A nanobody against N5-carboxyaminoimidazole ribonucleotide mutase

A tryptophan on a surface helix is the landmark of this site on N5-carboxyaminoimidazole ribonucleotide mutase, a purine biosynthesis enzyme, here from Gammaproteobacteria. The binder is a 124-residue nanobody. Every structure and binding effect described here is a computational prediction, not a measurement.

Target sequence: MSALVGVIMGSKSDWSTLSHTADMLEKLGIPYEVKVVSAHRTPDLLFQYADEAEGRGIEVIIAGAGGAAHLPGMCAAKTHLPVLGVPVQSSMLSGVDSLLSIVQMPAGIPVATLAIGKAGAINAALLSASILGAKHPQFHAALKKFRAEQTDSVLDNPDPRHA

Starting nanobody: QVQLVESGGGLVQPGGSLRLSCAASGFDFDDYSMNWVRQPPGKGLEWVSGITLLGQYKTYADSVEGRFTIIRDNDKKMVYLQMTSLKTEDTAVYYCAREGAPDSDDDDSELVVEGQGTQVTVSS

Structure prediction before any mutation:
């Protein structure tokens, strides 16, 4: 039960968003771990996590942060693993500050940045399946199954007034 | 048609234990994270605990961590809350609640309380 995806976030309050990542990873059958790691309050822990993740078998890191959302960029600076950034919605700017703090990385240290909020959290898990699928055919298959079920669900319920 | 039926509450002394149950029907239970919330006398709802779709990750309010355990059984469509070391401040009506559908694009995922709840009273 070795984790392939590390899900990190800057505070417990980000769990309301990143729980959707965890739910989707479970639906896809992807082994994952969750850790709160504050970029600003525990920077040494963050750097240790990022530096050690590959050696522990992690293949993708999903990092969620809101406001001055520096966690994904700081993580990406310390690892060669793919880092997927989830901008968490913020009270002052509804996550636009989160988004810009994550996506505007300088050339050379990328963070693949997802949509603000729940949609981005879900899509981070799905993109992890795409990345992992190159080496792990079961996750490629899980992703194809998810996409087929999504299509069928829309075809079965086309009326927008009916849930 | 969505139904969440809570049970297992009762009167217990401080330090005691109870196990609450929640029976779910009328929706695809396996597609929802599940939660417990409670309403202390004269107060609003407060979140107690949550569990992911397959139960791999569990979360707890600071006030109950280490004392309560959330469990789900997807085959039986059940959620449980194992409560130990109960305190008088745990007195409340307890409800199970689901989050919004996982395929929703809506960031405003509200917990939906559907049932009557089950009363837990912790008193000497």

Numbering runs sequentially along each chain, with no antibody scheme. At the start, binder T52, Y57 and T59, in and around CDR2, gather about that tryptophan, target W15. The binder backbone at L53 and L54 hydrogen-bonds to target E26, binder D31 pairs with target K27, and CDR3 reaches target K118. Each design is compared with its parent, the best sequence so far.

1. T59->R lowers predicted affinity. The threonine rests against target W15, whereas the arginine variant cannot be placed reliably. A long, charged side chain may be a poor neighbour for the indole ring. The parent stays.

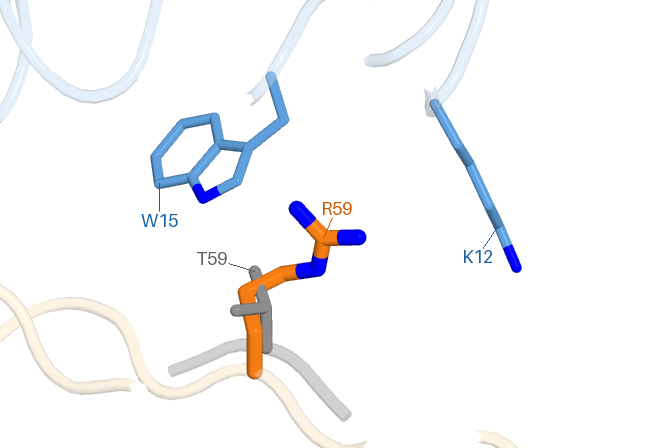
Binder T59->R beside target K12 and W15, with the old side chain gray, the new one orange and the target's residues blue. Dashes in these pictures mark polar contacts in a single prediction; the discussion ignores those that don't recur across predictions.

2. The design with L54->R and P102->L behaves as an improved binder in the prediction. In CDR3, the proline only grazes target K118 and I122, while leucine settles against target M24, K27 and F146. Arginine keeps the contacts of position 54 with target E26. Elsewhere, binder Q56 leaves target E26, binder D62 loses its salt bridge to target K12, and binder E99 escapes the like charge of target D23. The new hydrophobic contact is a plausible cause, though neither replacement is tested alone. Both carry forward.

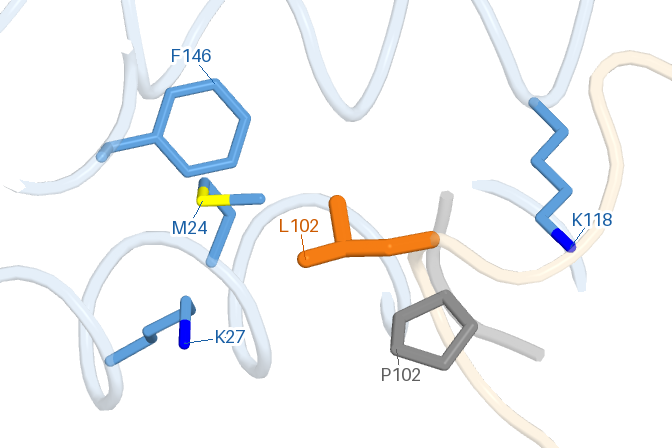
Binder P102->L with target M24, K27, K118 and F146.

3. The consequence of D31->H, Y57->N and S104->W is greatly weakened predicted binding. Histidine trades the salt bridge to target K27 for a hydrogen bond. Asparagine still touches target W15 and hydrogen-bonds to Y32, but lacks the tyrosine's packing against Y32 and V34 and its bond to the V34 backbone. These losses probably outweigh the new tryptophan's contact with target Q150.

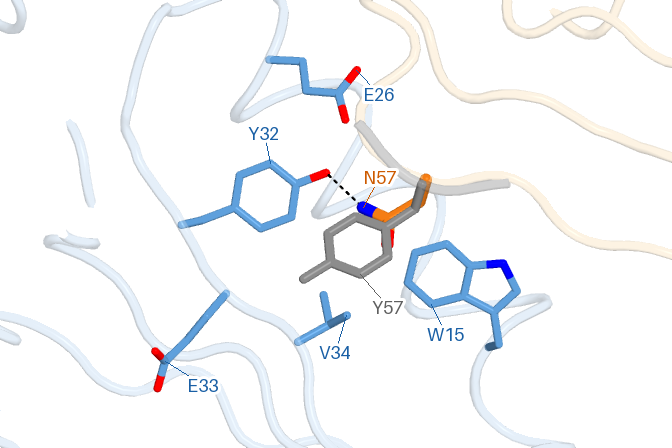
Binder Y57->N with target W15, E26, Y32, E33 and V34.

4. The verdict on T52->Q, Y57->T and D107->E is sharply reduced binding in the model. In the parent, T52 touches target W15 and hydrogen-bonds to E26, Y57 covers target W15, Y32 and V34, and D107 bonds to the backbone of target K118. No dependable complex emerges for the variant, so crowding at 52 and lost coverage at 57 are only guesses.

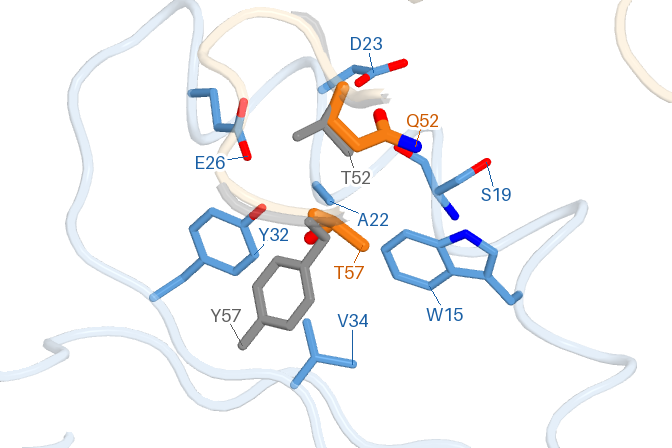
Binder Y57->T and T52->Q, superposed on the parent's pose, with target W15, S19, A22, D23, E26, Y32 and V34.

5. Together, T59->W and S109->L lower computed affinity. Position 59 still contacts target W15, and position 109 loses only a glancing touch on target H20. The contacts do not really explain the drop.

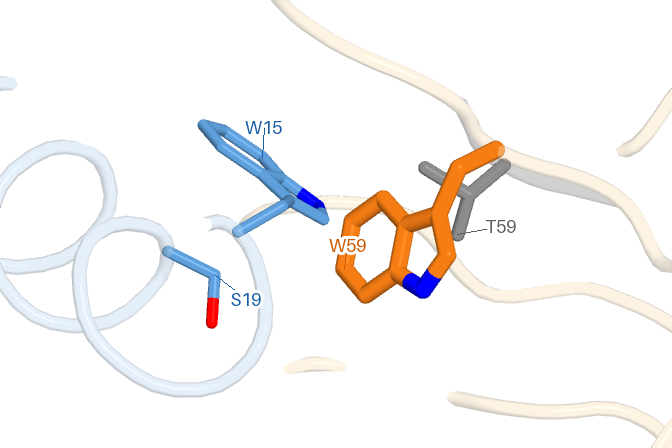
Binder T59->W with target W15 and S19.

6. The design with L53->W and R54->S is predicted to be a severely compromised binder. The parent's L53 lies against target D23 and K27, with backbone hydrogen bonds to D23 and E26, and its R54 also holds target E26. The variant has no trustworthy placement. Backbone bonds need a close approach, which a bulky indole might prevent.

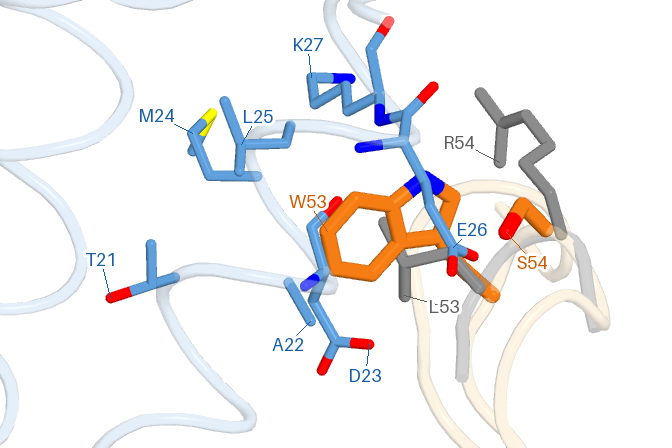
Binder L53->W and R54->S, superposed on the parent's pose, with target residues T21 through K27.

7. The consequence of L53->Y alone is much weaker predicted binding. Again the model finds no convincing arrangement, and this time one replacement is responsible. Leucine apparently fits against the target helix at D23 and K27 in a way that a large, rigid ring cannot.

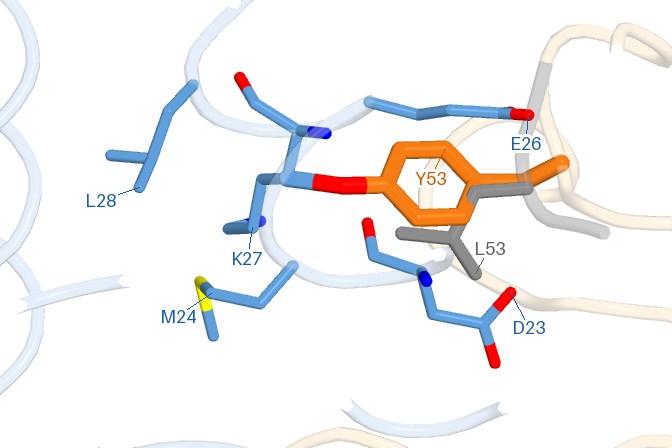
Binder L53->Y with target D23, M24, E26, K27 and L28.

8. The verdict on Y57->I is improved predicted binding. Isoleucine keeps contact with target W15, Y32 and V34 while giving up the hydrogen bond to the V34 backbone, and binder A101 gains contact with target D23. That bond is evidently dispensable, and a compact, branched hydrocarbon may fit this nonpolar patch better. This design becomes the parent.

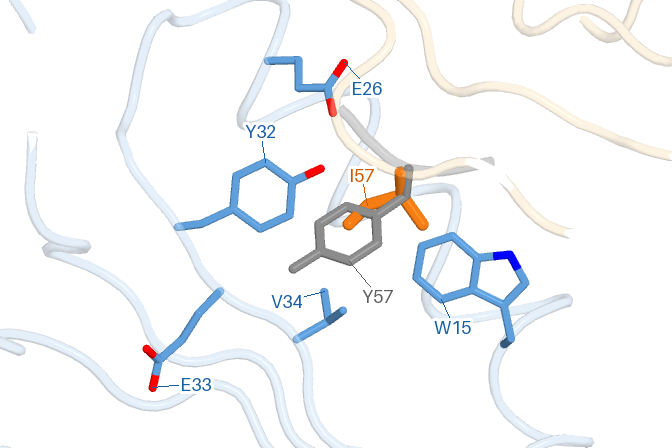
Binder Y57->I with target W15, E26, Y32, E33 and V34.

9. Combining Q56->R, D105->F and D107->A lowers modelled affinity. Arginine retains most of the glutamine's contacts with target E26 and Y32, but the binder backbone at 55 and 56 stops hydrogen-bonding to E26. Alanine loosens the contact with target K118, and phenylalanine merely brushes target A119 and Q150. Either loss could matter, with little gained in return.

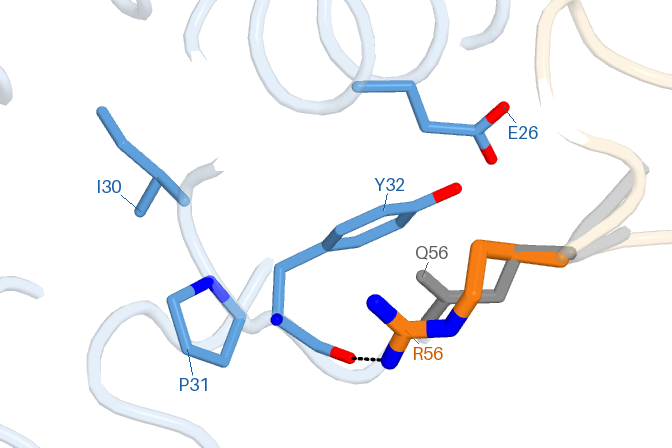
Binder Q56->R with target E26, I30, P31 and Y32.

10. The design with R54->S, L102->D and S104->A behaves as a far poorer binder in the prediction. Serine still hydrogen-bonds to target E26, and alanine just reaches target A119. Aspartate, however, abandons the leucine's seat on target M24 and K27, as one might expect of a charge offered a nonpolar surface. Binder G55, G100 and A101 also lose contacts with target E26, K118 and D23, respectively. Position 102 is a likely contributor, but is not isolated.

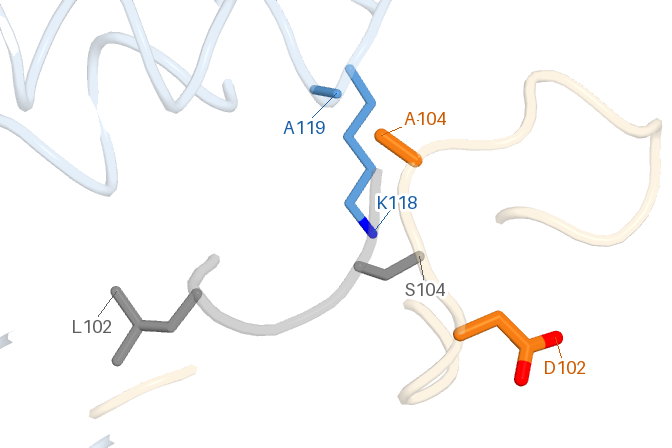
Binder L102->D and S104->A, with the parent superposed on the new pose, beside target K118 and A119.

11. The expected consequence of D31->P and D108->K is greatly weakened binding. Binder D108 has no stable partner, but D31 supplies the salt bridge to target K27. Proline removes that charge and could distort CDR1, although without a reliable complex the two replacements cannot be disentangled.

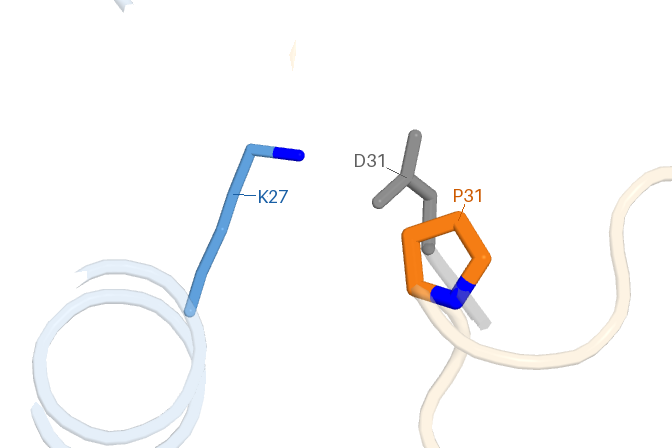
Binder D31->P with target K27.

12. For L53->W, G100->N and D108->W, the computed verdict is much reduced binding. The variant finds no well-defined position. A ring again replaces the leucine next to target D23, echoing the tyrosine result, and asparagine might also disturb the backbone bond from binder G100 to target K118.

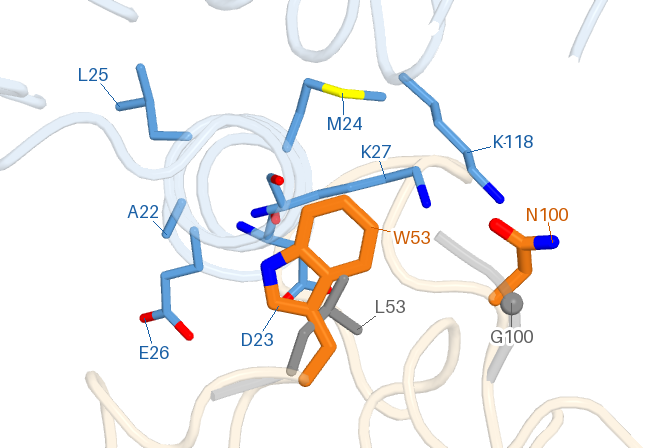
Binder L53->W and G100->N, superposed on the parent's pose, with target A22 through K27 and K118.

13. G55->Y with D108->H cuts predicted affinity steeply. The parent's G55 hydrogen-bonds through its backbone to target E26. Glycine permits turn geometries that other residues resist, so tyrosine may reshape CDR2, but the variant's placement is too uncertain to confirm this.

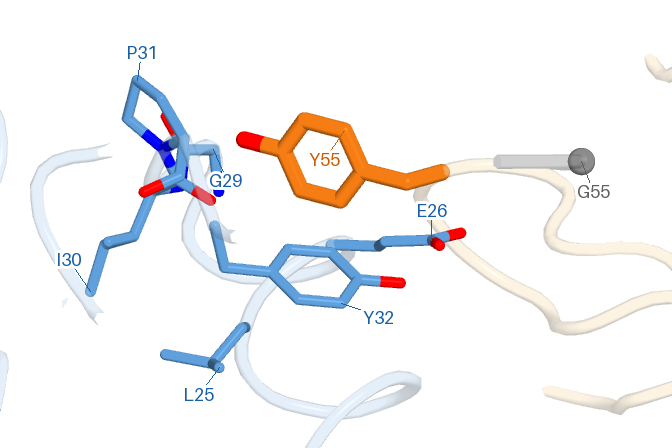
Binder G55->Y, superposed on the parent's pose, with target L25, E26, G29, I30, P31 and Y32.

14. The design with S33->Y, R54->Y and I57->L is modelled as a badly compromised binder. In the parent, S33 skims target D23, R54 holds target E26, and I57 fills the patch beside target W15. Two added rings could crowd the interface, or leucine could fit less well than isoleucine. There is no credible complex to decide between them.

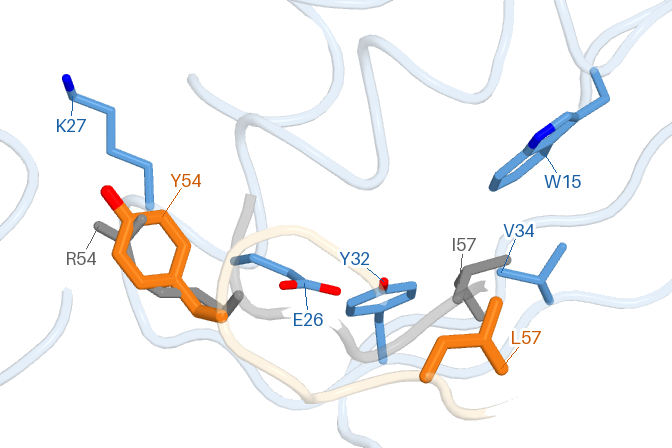
Binder I57->L and R54->Y with target W15, E26, K27, Y32 and V34.

15. The consequence of G100->A, S104->D and D108->G is strengthened predicted binding. Alanine preserves the backbone bond to target K118, aspartate lightly touches target K118, A119 and I122, and position 108 remains unengaged. Binder T52 and L102 gain contact with target D23, though binder R54 nears the like charge of target K27. CDR3 may sit better, or the aspartate may suit the nearby lysine, but no single cause stands out. All three are kept.

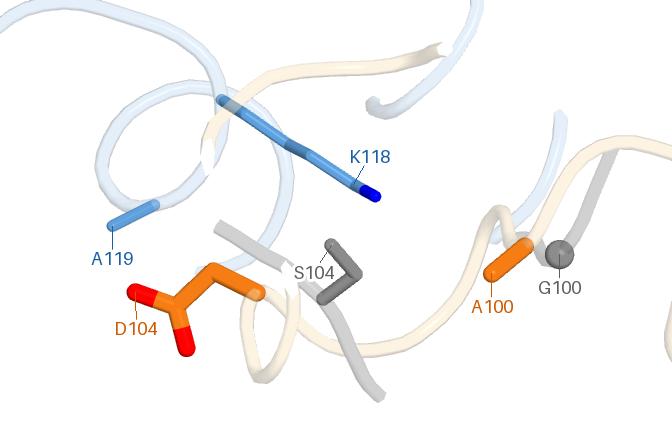
Binder G100->A and S104->D with target K118 and A119.

The best design is this last one, carrying L54->R, Y57->I, G100->A, P102->L, S104->D and D108->G. It is predicted to bind far better than the start, with a confidently modelled interface.

Final nanobody: QVQLVESGGGLVQPGGSLRLSCAASGFDFDDYSMNWVRQPPGKGLEWVSGITLRGQIKTYADSVEGRFTIIRDNDKKMVYLQMTSLKTEDTAVYYCAREAALDDDDDGSELVVEGQGTQVTVSS

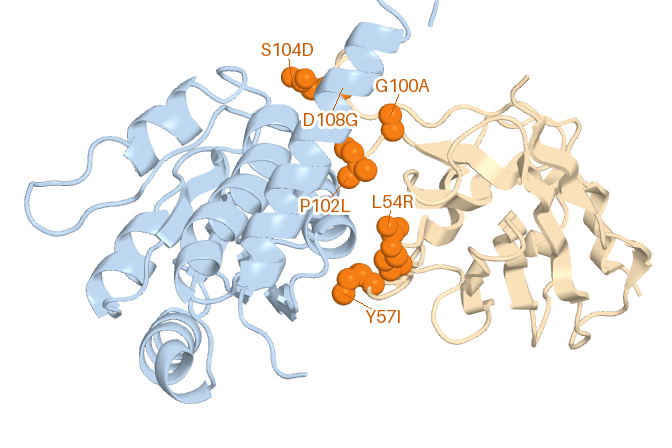
The final complex, with the target pale blue, the binder pale orange and side chains that differ from the start as orange spheres.

The predictions favor a binder whose CDR2 lies close against target D23 and E26, with T52, L53, R54, G55 and Q56 forming the loop. Around target W15 they favor compact, branched side chains: isoleucine at binder position 57 and threonine at 59. The best designs also offer D31 to target K27, leucine at 102 to target M24 and K27, and a small residue at 100 whose backbone reaches target K118. The clearest things to avoid are an aromatic ring at 53 and a large side chain at 59. On the less direct evidence of combined replacements, the predictions also disfavor small polar residues at 57, bulk at 55, an acid at 102 and loss of the acid at 31.